Student: The target is bacterial primosomal replication protein N.

Target sequence: MTTNRLVLSGTVCKAPKRSVSPAGIPHCQFVLEHRSVQQEAGFQRQAWCRIVVVLSGQASQANTHRLVVGSNLMASGFITQHQTRNGLNQLVLHAEQIEFIDSGDKPHGTLFPSS

Starting minibinder sequence: SRERARVVAKYSDAFEVMVREIRKVRFTDGNYLEMFEIIDEFEELAKKQGISEEEFELLFDVLWEEMMEHIRNS

The two are predicted to dock like this:
């Protein structure tokens, strides 16, 4: 058994691009920027990173009309390393799922038991 | 269409570079990331050449047609 799983939340910081590969498979690529403060061996560490994210396949495209610069989301999938045409390496998150995070806009529909 | 032809002629050297990059790649369903990389390269070349966003959009429409034609013929 081999595990390759990354889960990351962040903000879309570069406009999504779309393409269709030869068998008619749609793909959407965007860049996710993550910023947080994490605990590392008892110390606080600011964690800032950007990762290229791709969504592939027709089913994955159903959620993509909300993908705009500034959208907040959590992406999960597996990672690969893509060597660019000029020899640089980039990590790519092949997202199996995205979940939009509506800061301040989510309905507050939970009722507490009280009068 | 005449505006597209004018822009292609105006930036013919850059256009030829971009078409050559498209034609170097045999696009598959497994290497679709190269499509996005080529698009990024076009955007960077346009910045270097001082091509306006308006003119780049016209140029990109023609380049997109070239990319789709290349895929169909591959």
């Amino acid at each position: 058994m081999t595990t390759n799983r990354l889960v990351l939340s962040g903000t879309v910081c570069k406009a999504p691009k779309r393409s269709v590969s030869p068998a008619g498979i749609p793909h959407c690529q965007f860049v996710l920027e993550h910023r947080s403060v994490q605990q590392e061996a008892g110390f606080q560490r600011q964690a800032w990173c950007r990762i290229v994210v791709v969504l592939s396949g027709q089913a994955s495209q159903a959620n993509t009309h909300r993908l705009v610069v500034g959208s907040n989301l959590m992406a999960s999938g597996f990672i690969t390393q893509h060597q660019t045409r000029n020899g640089l390496n980039q990590l790519v998150l092949h997202a199996e799922q995205i979940e939009f995070i509506d800061s301040g806009d989510k309905p507050h529909g939970t009722l507490f038991p009280s009068s | 269409s005449r505006e597209r032809a004018r822009v292609v002629a105006k930036y013919s050297d850059a256009f030829e570079v971009m078409v050559r990059e498209i034609r170097k790649v045999r696009f598959t369903d497994g290497n679709y990331l190269e499509m996005f990389e080529i698009i990024d390269e076009f955007e960077e070349l346009a910045k270097k050449q001082g091509i306006s966003e308006e003119e780049f959009e016209l140029l990109f429409d023609v380049l997109w047609e070239e990319m789709m034609e290349h895929i169909r013929n591959s």

Tutor: All the structures and binding effects we discuss are computed predictions, not laboratory measurements.

Student: The first step is p.Leu33Lys, where the binder's leucine in helix 2 rests against target His82 and Val92. Tell me what it does to affinity.

Tutor: It lowers predicted affinity, so the starting design remains our reference, the best design so far. The variant has no reliable binding pose. A charged lysine probably suits this partly nonpolar patch less well than leucine.

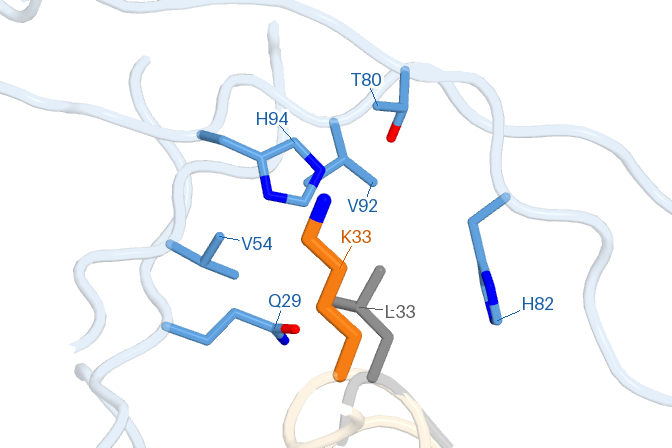
p.Leu33Lys overlaid on the reference pose near target His82 and Val92, with the old side chain gray, the new one orange and target residues blue. The close-ups each come from a single predicted structure, whose polar contacts are dashed; some don't hold up in repeat predictions, and the text doesn't count them.

Student: Binder Phe36, in helix 2, lies against target Lys17, Arg18, Ser19, His27, Cys28 and Gln29. What happens to binding with p.Phe36Tyr?

Tutor: Predicted binding gets weaker, and the binder cannot be placed with confidence. Tyrosine adds only a hydroxyl, which suggests that this site lacks either room or a hydrogen-bond partner for it.

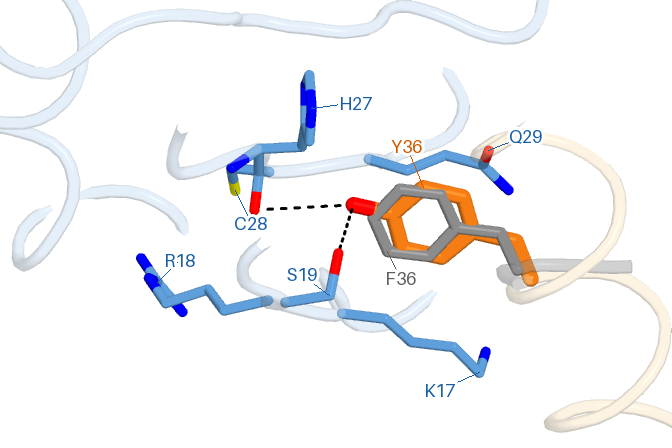
p.Phe36Tyr among target Lys17, Ser19, His27 and Gln29.

Student: Binder Thr28, in a loop, grazes target Ser21 and Pro22, while Glu41 in helix 2 forms a salt bridge with target Arg85. Can p.Thr28Lys with p.Glu41Arg out-bind the reference?

Tutor: No, it is predicted to fall short, with no dependable pose. Arginine may repel target Arg85, but the substitutions come together, so neither can take the blame alone.

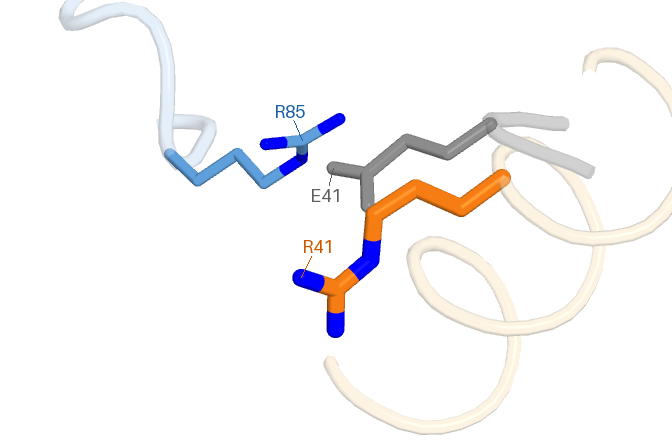
p.Glu41Arg beside target Arg85.

Student: Back to binder Leu33, against target His82 and Val92. Is p.Leu33Tyr expected to enhance or reduce affinity?

Tutor: It is expected to reduce it, and the binding arrangement becomes uncertain. Since lysine also loses here, I infer that the patch prefers a nonpolar side chain of moderate size.

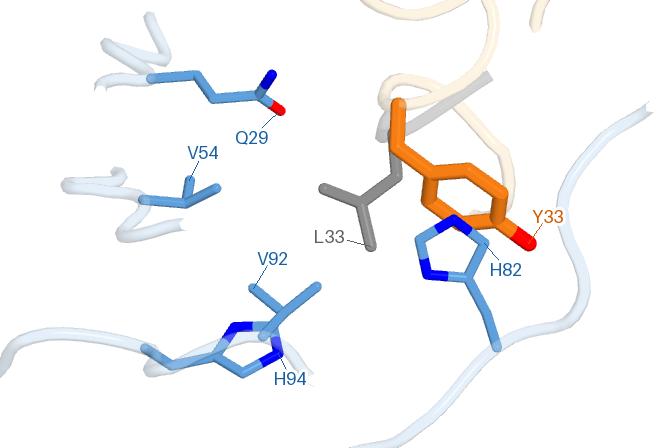
p.Leu33Tyr near target His82, Val92 and His94.

Student: Binder Tyr32 touches target His27 and Val54 and hydrogen-bonds to target Ser56 and His94. Tell me what p.Tyr32Phe does to affinity together with p.Leu33Gly, at that same leucine.

Tutor: The pair lowers modelled affinity and leaves no trustworthy pose. Phenylalanine lacks the hydrogen-bonding hydroxyl, while glycine removes leucine's packing and may loosen the helix. Either could be responsible.

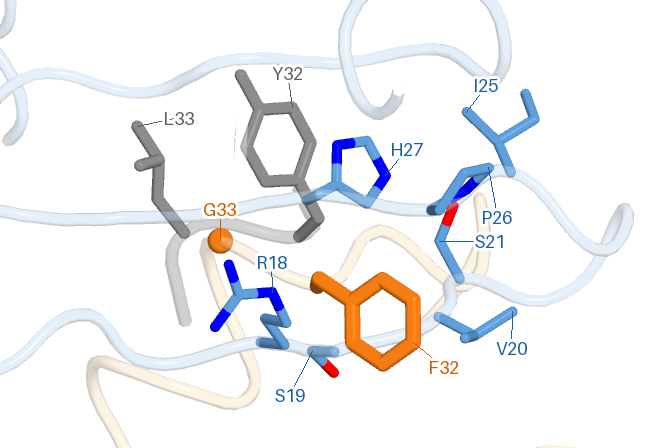
p.Tyr32Phe and p.Leu33Gly overlaid on the reference pose, with target Ser19, Ser21, Ile25 and His27.

Student: The binder's loop residue Asp29 hydrogen-bonds to target Ser21 and the backbone of target Ala23, and touches target Ile25. What happens if we go with p.Asp29Val?

Tutor: Binding is predicted to weaken, and no clear pose emerges. Valine's side chain cannot make those hydrogen bonds, which probably hold the loop against the target.

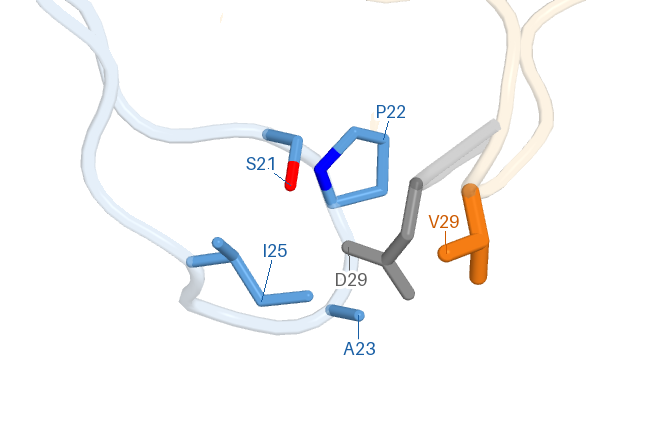
p.Asp29Val beside target Ser21, Ala23 and Ile25.

Student: Binder Glu37, in helix 2, lies along target Thr84 and Arg85, hydrogen-bonding to the latter's backbone and to target His82. Can p.Glu37Asn out-bind the reference?

Tutor: No, it ties in the prediction, so we keep glutamate. Asparagine retains only the hydrogen bond to target His82, suggesting that the other contacts add little.

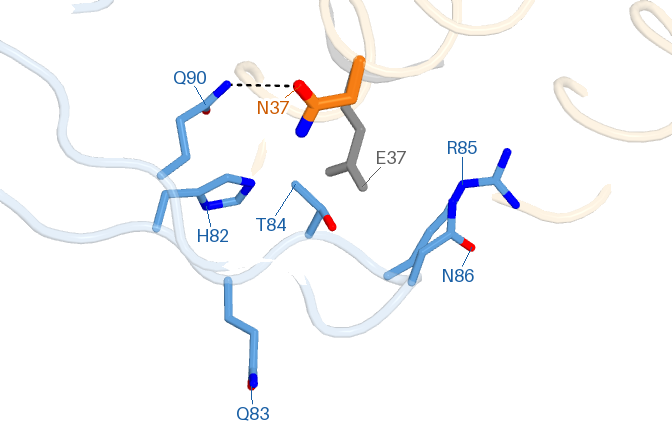
p.Glu37Asn near target His82, Thr84 and Arg85.

Student: Is p.Thr28Phe, where the binder loop skims target Ser21 and Pro22, expected to be affinity-enhancing or affinity-reducing?

Tutor: Expected to be neither, so threonine stays. The ring only brushes target Pro22 and seems to find little surface to cover. Binder Glu34 gains a salt bridge to target Arg85, without evident benefit.

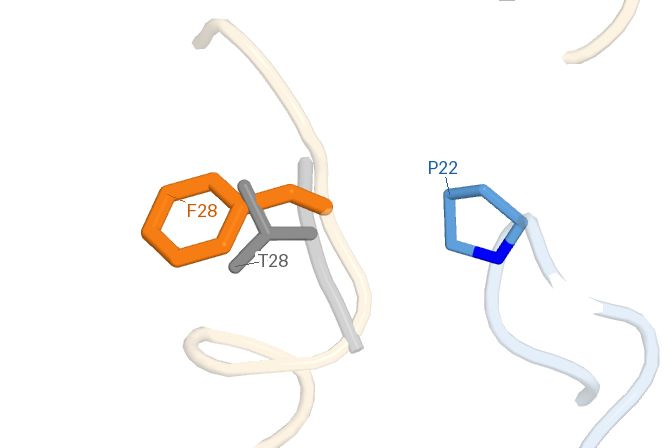
p.Thr28Phe beside target Pro22.

Student: In binder helix 3, Phe60 has no consistent target contact and Trp64 leans on target Ser19. Tell me what p.Phe60Glu plus p.Trp64Phe does to affinity.

Tutor: It raises predicted affinity, and this variant becomes the reference. Binder Phe64 meets target Ser19 and Val20, and binder Glu60 just reaches target Lys17, while binder Ile38 eases away from target Arg85. The smaller ring may fit better, and the acid may complement the lysine, but this step cannot separate their effects.

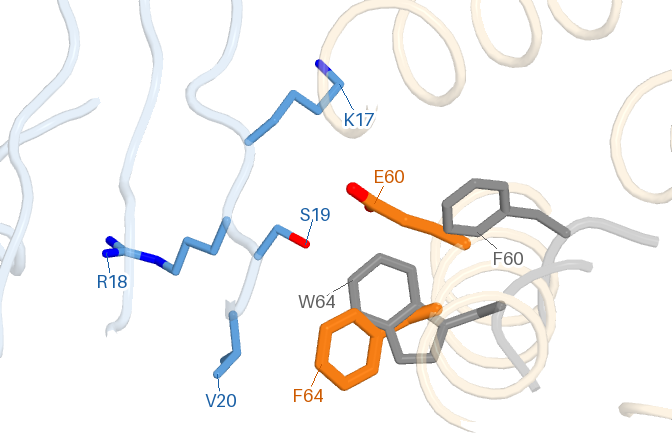
p.Phe60Glu and p.Trp64Phe near target Lys17, Ser19 and Val20.

Student: In binder helix 2, Met35 covers target Ser19, Val20 and Ser21, and Asp40 forms a salt bridge with target Lys14. What happens with p.Met35Ile and p.Asp40Glu?

Tutor: Computed binding gets weaker, so neither is kept. Binder Glu40 preserves the salt bridge, but Ile35 reaches only target Ser19, and binder Leu33 loses target Val92. Branched isoleucine may follow the target strand poorly, though the longer acid could also matter.

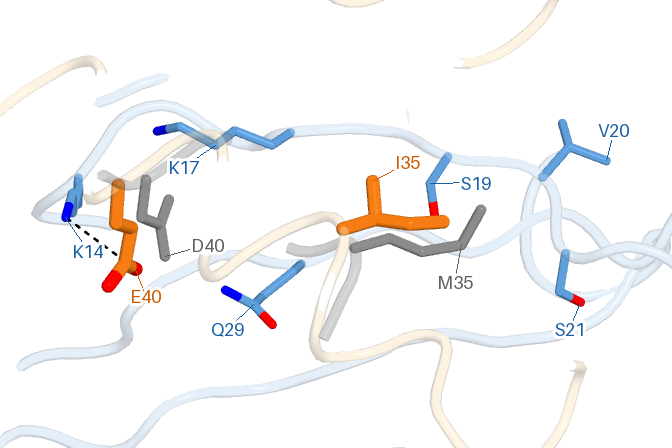
p.Met35Ile and p.Asp40Glu with target Lys14, Ser19, Val20 and Ser21.

Student: Binder Phe56, in helix 3, makes only glancing contact with target Lys17. Can p.Phe56Trp out-bind the reference?

Tutor: Yes, by a large predicted margin, and it becomes the new reference. The tryptophan itself has no persistent target contact. However, binder Glu60 now forms a salt bridge with target Lys17 and binder Phe64 settles against that lysine, while binder Phe36 loses target Cys28. The benefit looks indirect, perhaps through the way helix 3 sits.

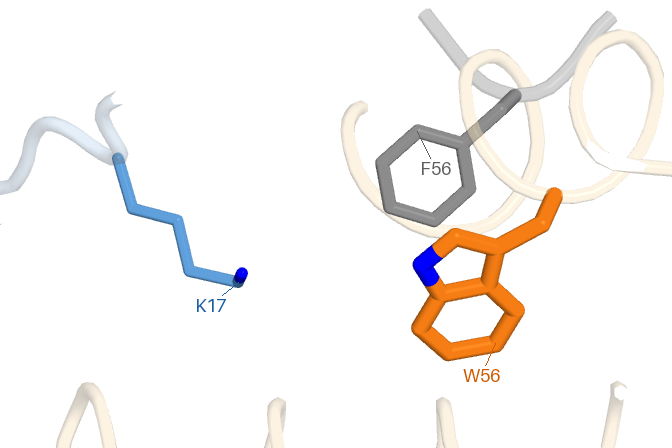
p.Phe56Trp with target Lys17.

Student: Is p.Glu60Met, at the binder's new salt bridge to target Lys17, expected to enhance or reduce affinity?

Tutor: It is expected to reduce it greatly, with no reliable pose. Methionine has similar length but no charge, so losing the ion pair is the likely cause.

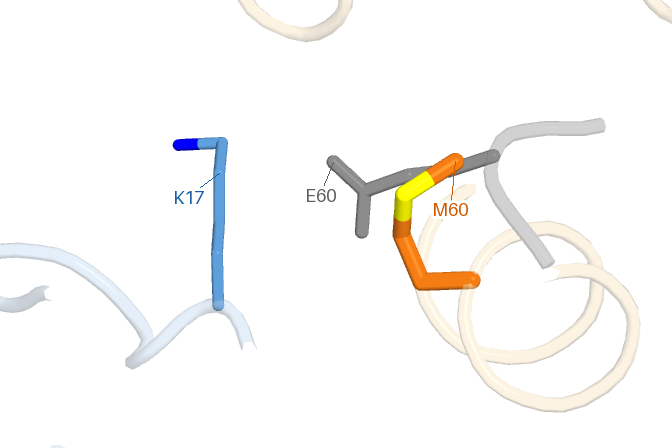
p.Glu60Met beside target Lys17.

Student: Binder Thr28 now grazes target Pro22, and binder Asp29 still hydrogen-bonds to target Ser21 and Ala23. Tell me what p.Thr28Pro with p.Asp29Val does to affinity.

Tutor: It lowers predicted affinity sharply, leaving the binder's placement unresolved. Valine alone is unfavorable in the starting design, so the missing hydrogen bonds probably contribute. Proline may also constrain the loop, but its share is unknown.

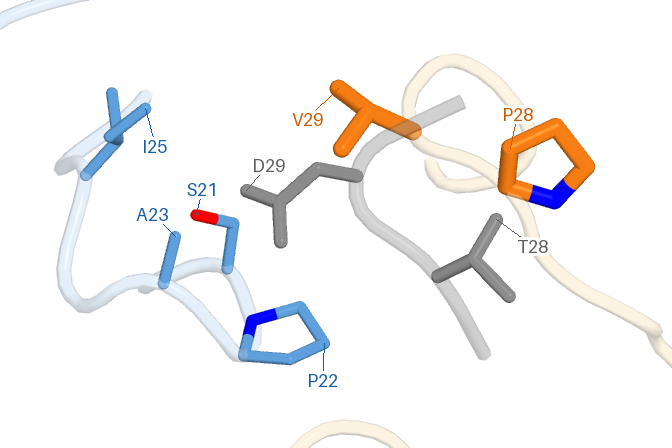
p.Thr28Pro and p.Asp29Val near target Ser21, Pro22 and Ala23.

Student: Binder Ile38, in helix 2, hardly reaches target Arg85. What happens to binding with p.Ile38Trp?

Tutor: It gets much weaker in the prediction. Tryptophan does lie against target Arg85, binder Glu34 and Glu37 gain interactions with that arginine, and binder Phe36 regains target Cys28. But binder Glu41 stops packing against the arginine, and salt bridges disappear from binder Glu43 to target Lys14 and from binder Glu60 to target Lys17. The bulky ring may shift the binder away from those lysines.

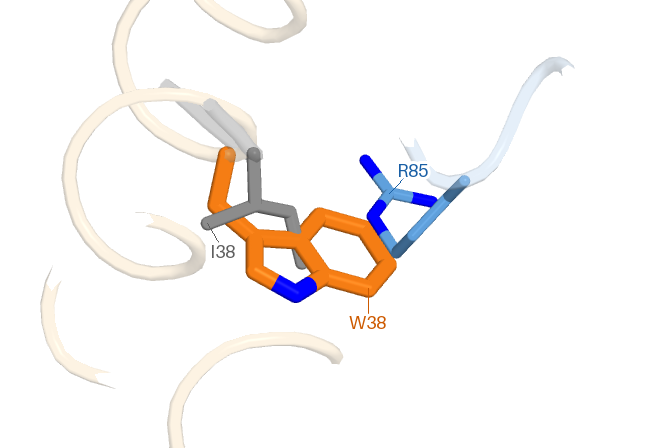
p.Ile38Trp beside target Arg85.

Student: Binder Glu60 pairs with target Lys17 in the reference. Can the p.Glu60Asp variant out-bind it?

Tutor: No, it is predicted to fall far short, without a convincing pose. Aspartate keeps the charge but is one carbon shorter. Taken with methionine, this suggests that the position needs both charge and reach.

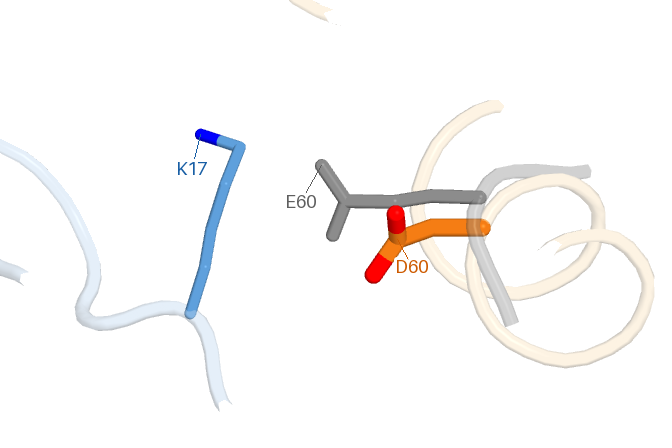
p.Glu60Asp overlaid on the reference pose beside target Lys17.

Student: Binder Met68, in helix 3, rests on target Val20. Is p.Met68Ser expected to be enhancing or reducing?

Tutor: Expected to be neither, and methionine stays. Serine gives up that contact and only skims target Ser19, so the packing here appears dispensable.

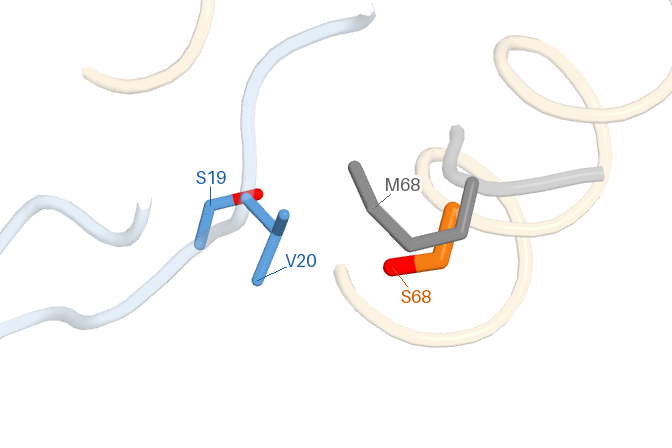
p.Met68Ser near target Ser19 and Val20.

Student: Tell me what p.Met35Glu does to affinity, given that the binder's methionine spans target Ser19, Val20 and Ser21.

Tutor: It leaves predicted affinity about unchanged, so the reference stands. Glutamate touches and hydrogen-bonds to target Ser19, which may offset the packing lost along the rest of that stretch.

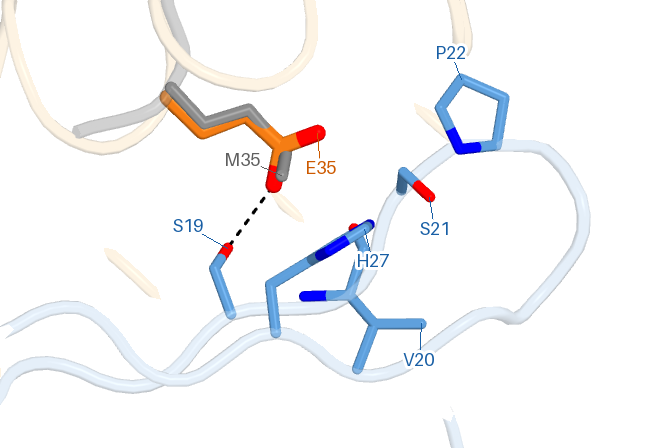
p.Met35Glu near target Ser19, Val20 and Ser21.

Student: Binder Met67, in helix 3, only brushes target Ser19. What happens if we go with p.Met67Glu?

Tutor: Modelled binding gets far weaker, and the pose is uncertain. So faint a contact does not explain that. Methionine may support the binder's own helix packing, which a charge could disturb.

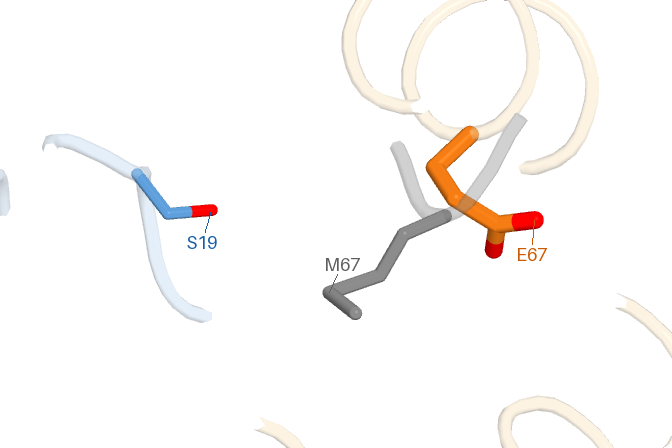
p.Met67Glu overlaid on the reference pose near target Ser19.

Student: Binder Met35 still lies along target Ser19, Val20 and Ser21. Can p.Met35Gln out-bind the reference?

Tutor: Yes, it is predicted to, and it becomes the reference. Glutamine hydrogen-bonds to target Ser19 and the backbone of target Val20, while binder Asp29 gains packing against target Ser21. Its neutral amide can both donate and accept hydrogen bonds, which may suit this strand better than glutamate, which only accepts, or nonpolar methionine and isoleucine.

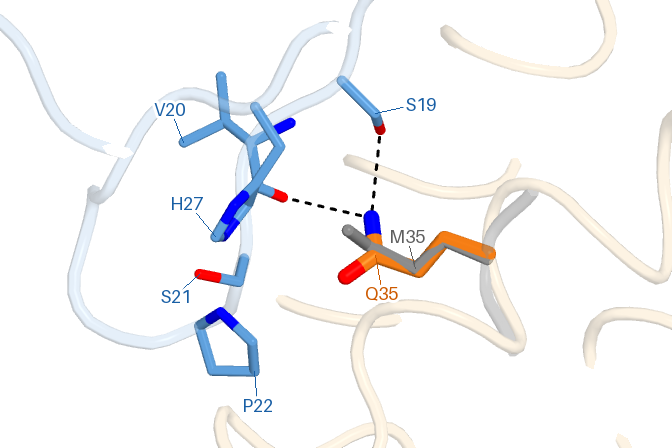
p.Met35Gln near target Ser19, Val20 and Ser21.

Student: Which design comes out best overall?

Tutor: The one carrying p.Met35Gln, p.Phe56Trp, p.Phe60Glu and p.Trp64Phe. It is predicted to bind far better than the start, with a confidently modelled interface.

Its sequence is: SRERARVVAKYSDAFEVMVREIRKVRFTDGNYLEQFEIIDEFEELAKKQGISEEEWELLEDVLFEEMMEHIRNS

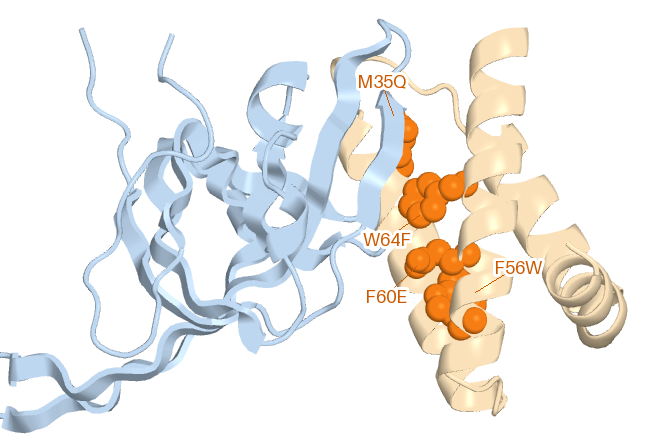
The whole final complex, with the target pale blue, the binder pale orange and side chains that differ from the start as orange spheres.

Student: So what does this target want from a binder?

Tutor: The predictions favor a closely fitted center on binder helix 2: an unsubstituted phenyl ring at 36 against the target's strands, and leucine at 33 against target His82 and Val92. Binder Tyr32 hydrogen-bonds to target Ser56 and His94, though no step changes it alone. Along target Ser19 to Ala23, they favor polar partners, namely binder Asp29 and Gln35.

They also favor acids facing the target's positive charges. Binder Asp40 and Glu43 pair with target Lys14 and Lys17, binder Glu41 with target Arg85, and binder Glu60 with target Lys17. Binder Trp56 seems to support that last pairing indirectly, with binder Phe64 packing alongside. Binder positions 28, 37 and 68 each tolerate a substitution without gain.

The predictions argue against lysine or tyrosine at binder position 33, a hydroxyl on the ring at 36, valine at 29, a bulky ring at 38, an acid at 67, and shortening or neutralizing the glutamate at 60.